# A minibinder against a Rhizorhabdus DUF2383 domain-containing protein

The target was a DUF2383 domain-containing protein from Rhizorhabdus.

Target sequence: MSQRVHASIAALVETVMDSVAGYEHIASHTHGFGWYSYCEMHALERQRLATALRRAIEAHGGHAELHGTLLGSAHRLFLDLKAALLNGEQSAVDELLRGERFLADHIRKAHRDAGTLPPDIEDIIATLYRNVQSSIGELAALRKRIERGQHPSPGHP

Starting minibinder: MSALERAKAFIRAIAADLPPPLKKEARDLIKDLEEEFASGNGDPMDARFQIIVFLTGVKEYRARQ

Predicted complex (target, then binder):
Amino acid sequence: MSQRVHASIAALVETVMDSVAGYEHIASHTHGFGWYSYCEMHALERQRLATALRRAIEAHGGHAELHGTLLGSAHRLFLDLKAALLNGEQSAVDELLRGERFLADHIRKAHRDAGTLPPDIEDIIATLYRNVQSSIGELAALRKRIERGQHPSPGHP
Amino acid sequence: MSALERAKAFIRAIAADLPPPLKKEARDLIKDLEEEFASGNGDPMDARFQIIVFLTGVKEYRARQ
Repeated sequence: MSQRVHASIAALVETVMDSVAGYEHIASHTHGFGWYSYCEMHALERQRLATALRRAIEAHGGHAELHGTLLGSAHRLFLDLKAALLNGEQSAVDELLRGERFLADHIRKAHRDAGTLPPDIEDIIATLYRNVQSSIGELAALRKRIERGQHPSPGHP
Repeated sequence: MSALERAKAFIRAIAADLPPPLKKEARDLIKDLEEEFASGNGDPMDARFQIIVFLTGVKEYRARQ
């Protein structure tokens, strides 16, 4: 029986829902950043993927819990996001990047630990990973634009 | 040909008719696979996963044409 396979993949559902909560939090606070549509789109996409992954796991006899904005909270990725938003746009982008990079690593590790997966589960996980990598690239580009818009402090090496 | 060389040839063949962003993604994937296997950190299951991720992007592009 492959309960370890499902457990590794089931834990991803909760981690993805932490990502949803992070993007939803920024979306509700982004009038000053101009990213509202970006954050809402990612929250919706991640929630769809987490739900699809949970359903596929259950169709194969496993169990996964959704935790997030509707049922409770598991804020492991973005515990500092509220504080980061108070410190400005760059701080919020840095916190998102940190969480997204963690999520990407977590997906690769979960896939390695699970071994061979049913094709429907593997397709969902590949789509999720691609979505996470796209967001990392977009946030990194945004981070660079913010840096170019700031002058170095006098006397800094 | 080694499994790594077959994977690289496959990725290049798929990328030949793709737009520049996906061609760059293919080149980056090949470079990453080369570096991971050369350093002894290559994992065939993870490499297969990375190729599936690339193919997912190709499928999405083709569906929009």

Every structure and binding outcome here was predicted by computation, and none came from an assay.

## Helix 1 and the face of helix 3

The first trial made I14V in the binder's helix 1, where I14 had no steady target contact. The variant was predicted to bind about as well as the starting design. Valine made no lasting contact either, and the start remained the reference, the best design so far.

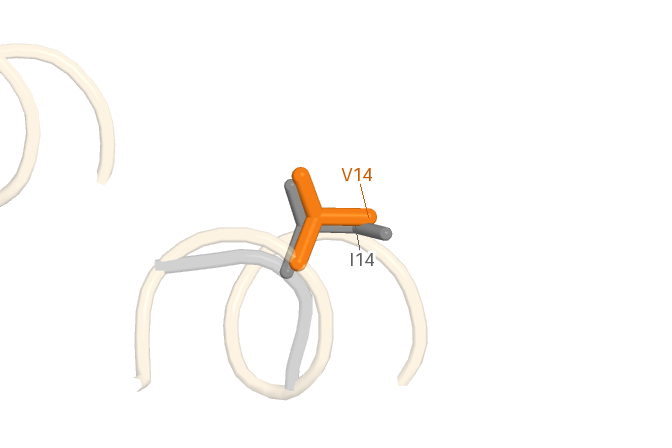
I14V, with no target residue close enough to draw; close-ups show old side chains in gray, new ones in orange and target residues in blue. Each close-up shows one of several predicted models, with close polar atoms joined by dashes; a bond that most other predictions lack is treated as absent in the text.

In the binder's helix 3, G57Y replaced a glycine that grazed the target's R130. Grafting it onto the reference loosened the predicted grip. No reliable pose emerged; perhaps the ring needed more room than the site offered.

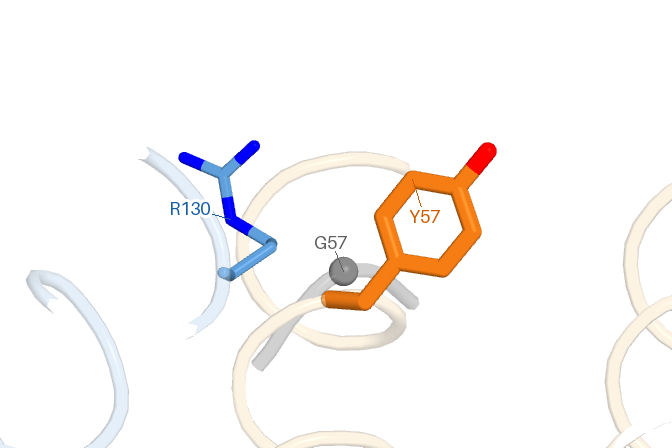
G57Y beside the target's R130.

R48Y changed a binder arginine that formed a salt bridge with the target's E122. Engineered into the reference, it sharply weakened predicted binding. The variant could not be placed with confidence, plausibly because neutral tyrosine could not supply the charge pairing.

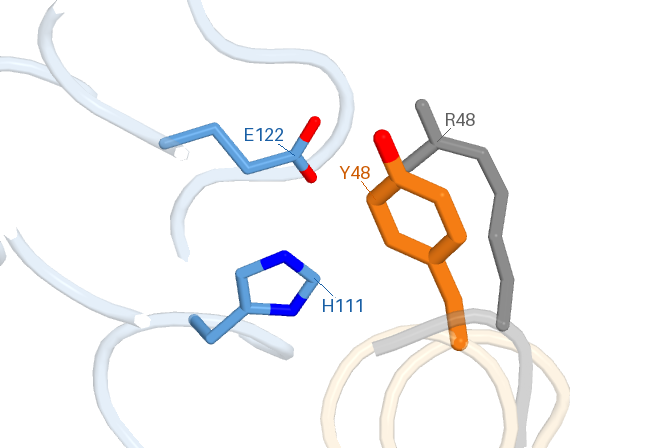
R48Y laid onto the reference pose, with the target's H111 and E122.

F49L/V53I altered neighboring turns of helix 3. F49 lay against the target's I107, H111, I125, A126 and Y129, while V53 touched A126, Y129 and R130 and made a backbone hydrogen bond to R130. The variant was expected to bind far less tightly than the reference. Its pose was uncertain, and this trial alone could not apportion the loss.

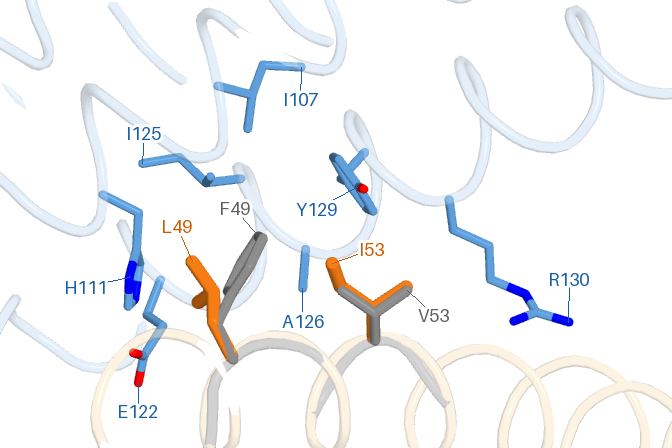
F49L/V53I laid onto the reference pose, with the target's I107, H111, E122, I125, A126, Y129 and R130.

F49L alone then took the ring out of that same target patch. This too greatly loosened the modelled grip and left no dependable pose. Leucine, though hydrophobic, probably could not cover the surface as a flat ring did. F49L was thus sufficient for a large loss, leaving the effect of V53I unknown.

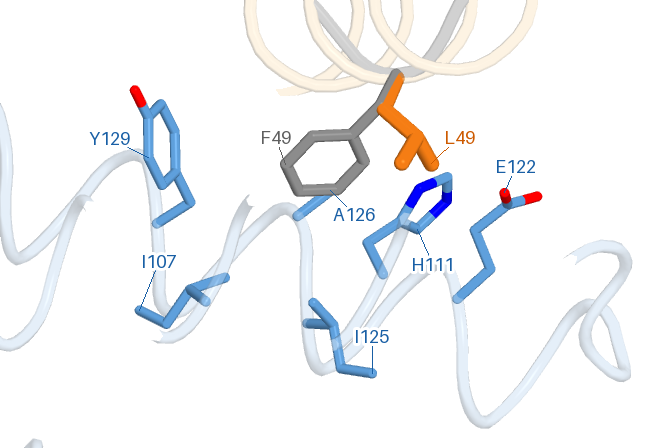
F49L laid onto the reference pose, with the target's I107, H111, E122, I125, A126 and Y129.

T56I swapped a binder threonine that rested against the target's R130. The mutation tightened predicted binding and became part of the reference. Isoleucine reached the target's A126 and T127 as well as R130, suggesting that a nonpolar side chain suited their methyl groups and the arginine's carbon stem. Elsewhere, the binder's Q50 gained contact with the target's R108, while the F49 contact with I107 and the V53 hydrogen bond disappeared.

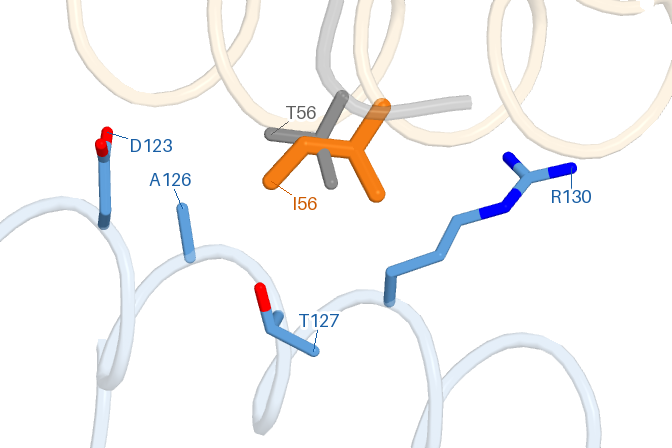
T56I with the target's D123, A126, T127 and R130.

## Around the target's R108 and H111

D46T replaced a binder aspartate that formed a salt bridge with the target's R108 and leaned on R112. The variant was predicted to bind much less tightly than the reference. No trustworthy pose was found, and the likely cost was losing a negative charge beside those arginines.

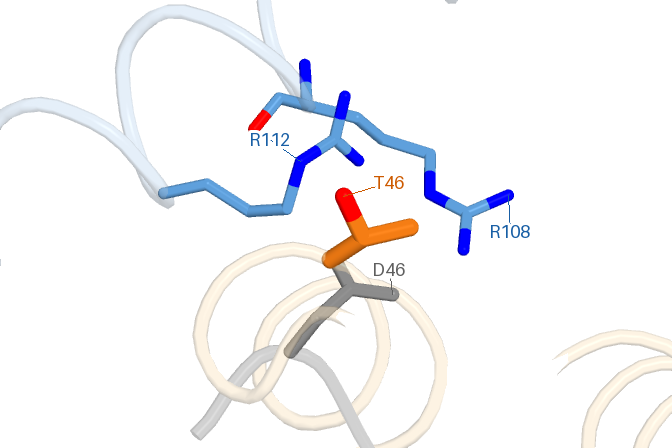
D46T laid onto the reference pose, with the target's R108 and R112.

M45K changed a binder methionine that only brushed the target's H111 and T116. Adding it improved the computed grip, and it was carried forward. Lysine settled against the target's H111 and G115, hydrogen bonding to the backbone of both and to the histidine side chain. Its amine probably suited the exposed carbonyls where that helix ended, which methionine could not satisfy.

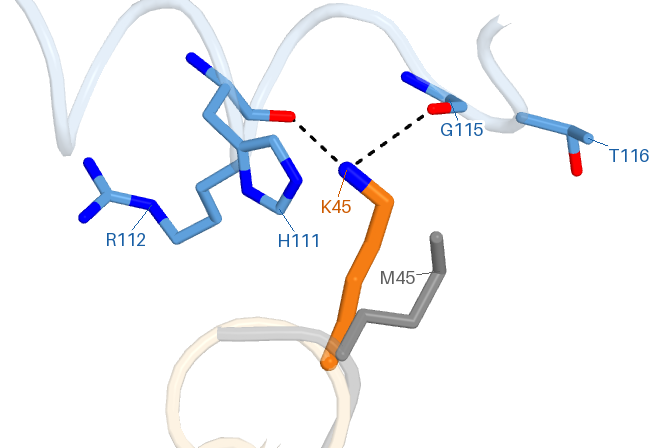
M45K with the target's H111, R112, G115 and T116.

Q50E put a charge on a binder position that by now lightly touched the target's R108, Y129 and Q133. Built into the reference, it greatly weakened predicted binding. E50 did form a salt bridge with R108, and the binder's F49 also met that arginine. However, the bridges from the binder's E36 to R108 and E60 to R130 vanished. With the binder's D46 also at R108, another acid may have competed for an already occupied partner.

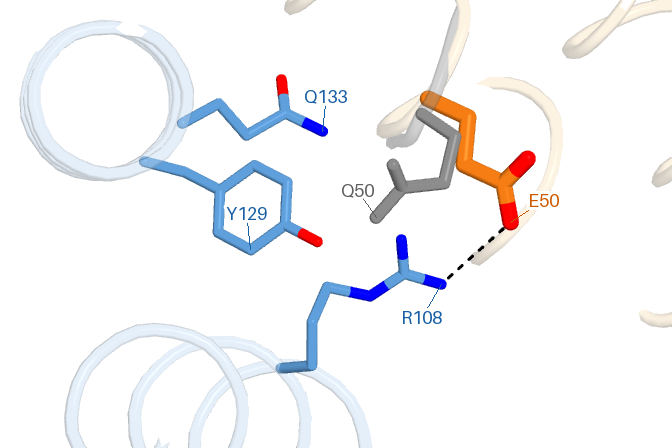
Q50E with the target's R108, Y129 and Q133.

## Along the target's E122 to R130

I52L/I56V changed two binder isoleucines: I52 skimmed the target's E122 and A126, and I56 sat against A126 and R130. The variant was expected to bind more tightly and became the reference. L52 nestled against E122, and V56 touched A126, T127 and R130, although the binder's E60 lost its bridge to R130. The pair may have fitted the target helix more closely, but neither mutation could be credited alone.

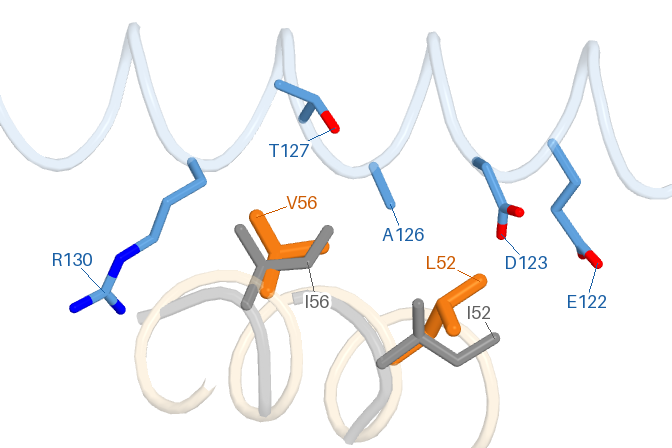
I52L/I56V with the target's E122, D123, A126, T127 and R130.

A47V enlarged a helix 3 residue with no stable target contact. Grafting it onto the reference loosened the modelled grip. Valine did not engage the target either, so contacts offered no explanation; it may have disturbed the binder's own packing.

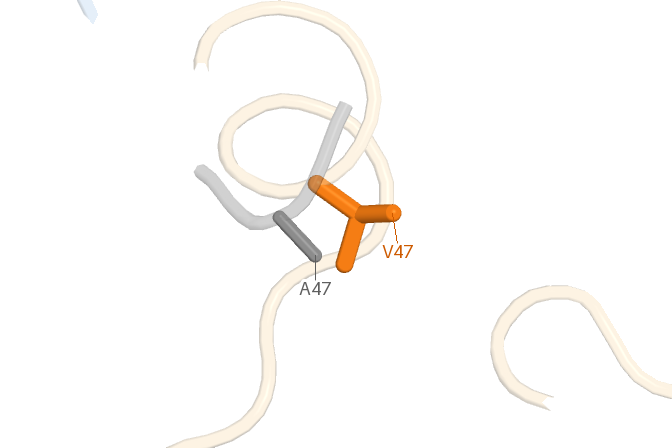
A47V, with no target residue close enough to draw.

R48A trimmed away the binder arginine paired with the target's E122. The mutation weakened predicted binding severely and gave no convincing pose. Since small alanine and bulky tyrosine fared alike, the missing salt bridge was the simplest explanation.

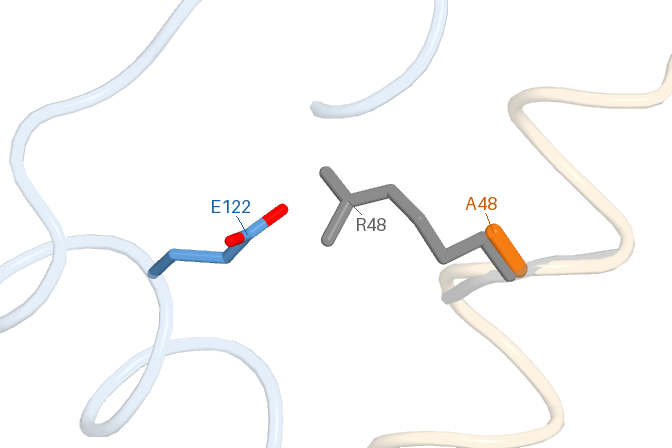
R48A laid onto the reference pose, with the target's E122.

F54W enlarged a binder ring that had no consistent target contact. The variant was predicted to bind about as well as the reference, which stayed unchanged. Tryptophan just reached the target's R130, and the binder's D46 gained packing against R108, both apparently too minor to matter.

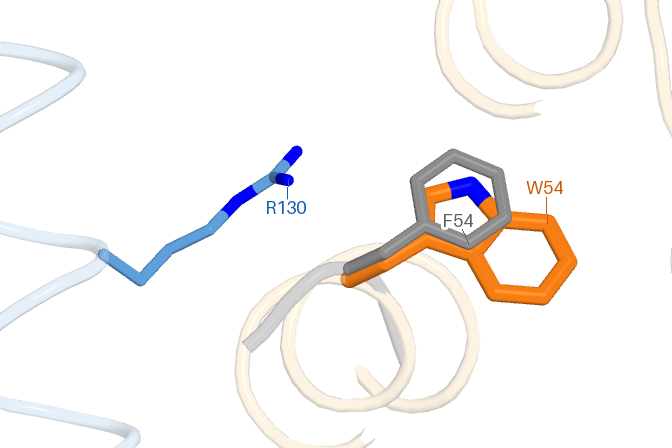
F54W near the target's R130.

## Helix 1, the loop and helix 3

A3V changed a residue in the binder's helix 1 with no steady hold on the target. Introducing it left the computed grip essentially unchanged. Valine likewise stayed clear of the interface and was not kept.

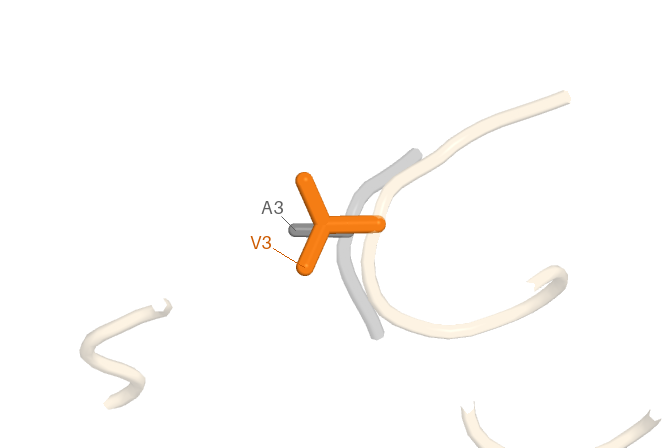
A3V, with no target residue close enough to draw.

F49E put an acid in place of the binder ring resting on the target's H111, I125, A126 and Y129. Engineered into the reference, it drastically weakened predicted binding. The binder adopted a different pose in which E49 had no lasting target contact, probably because burying a charge on that largely nonpolar patch was costly.

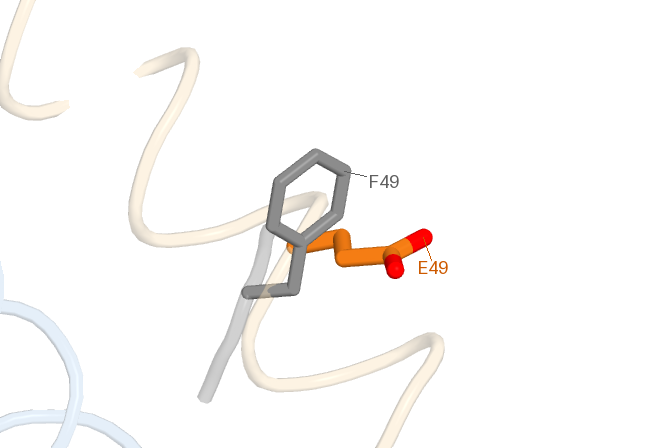
F49E with the old binder laid onto the new pose and no target residue close enough to draw.

N41Q/K59R changed a loop residue and a helix 3 residue of the binder, neither in regular contact with the target. The variant was expected to bind about as well as the reference and was not adopted. Q41 stayed uninvolved, while R59 formed a salt bridge with the target's D123 and a hydrogen bond to T127. Such exposed bonds may have done little more than replace bonds to water.

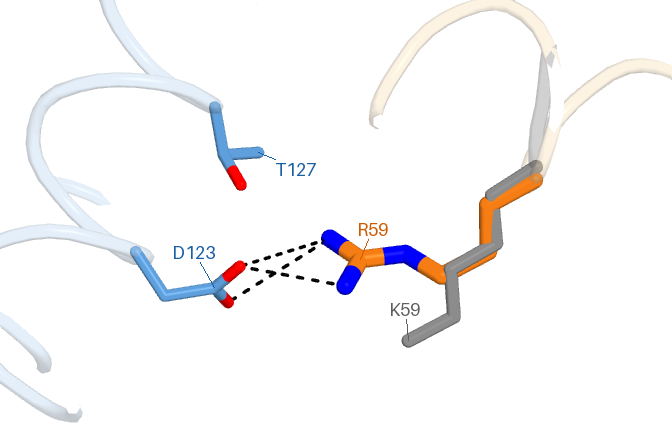
K59R with the target's D123 and T127.

F49M offered a flexible chain in place of the binder ring on the target's H111, I125, A126 and Y129. Grafting it onto the reference greatly loosened the predicted grip, and the pose could not be established. As with leucine, hydrophobicity alone seemed insufficient without the ring's breadth and rigidity.

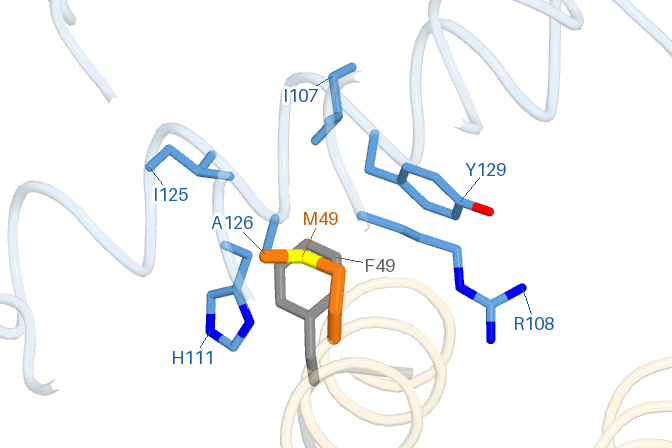
F49M laid onto the reference pose, with the target's I107, R108, H111, I125, A126 and Y129.

## What the target wants

The best design was the one made by I52L/I56V, differing from the start by M45K/I52L/T56V. It had a confidently modelled interface and was predicted to bind far better than the start.

Final minibinder: MSALERAKAFIRAIAADLPPPLKKEARDLIKDLEEEFASGNGDPKDARFQILVFLVGVKEYRARQ

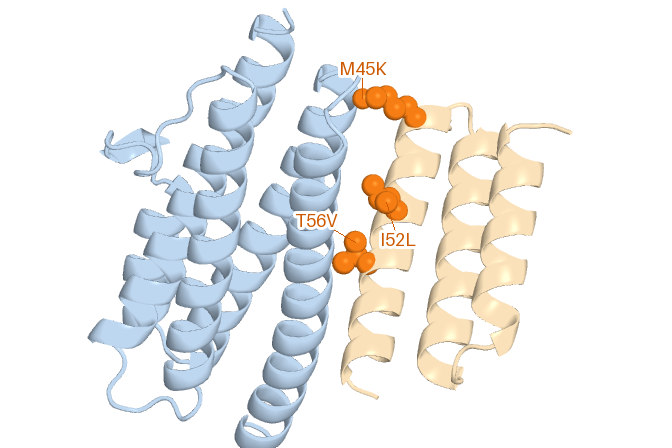
The final complex, with the target in pale blue, the binder in pale orange and side chains that differ from the start as orange spheres.

The predictions favored a nonpolar stripe along the binder's helix 3. At its center, F49 covered the target's H111, I125, A126 and Y129. The binder's L52, V53 and V56 extended the stripe along the target's E122 to R130.

Around it, they favored specific polar partners: the binder's R48 for the target's E122, D46 for R108, and K45 for the backbone of H111 and G115. The binder's E36 and E25 also bridged to R108 and R130, though neither was varied.

The predictions argued against leucine, methionine or glutamate at binder position 49, removing the charge at 46 or 48, an acid at 50, valine at 47 and tyrosine at 57. Adding a salt bridge did not itself ensure better predicted binding, so new contacts were best judged alongside any they displaced.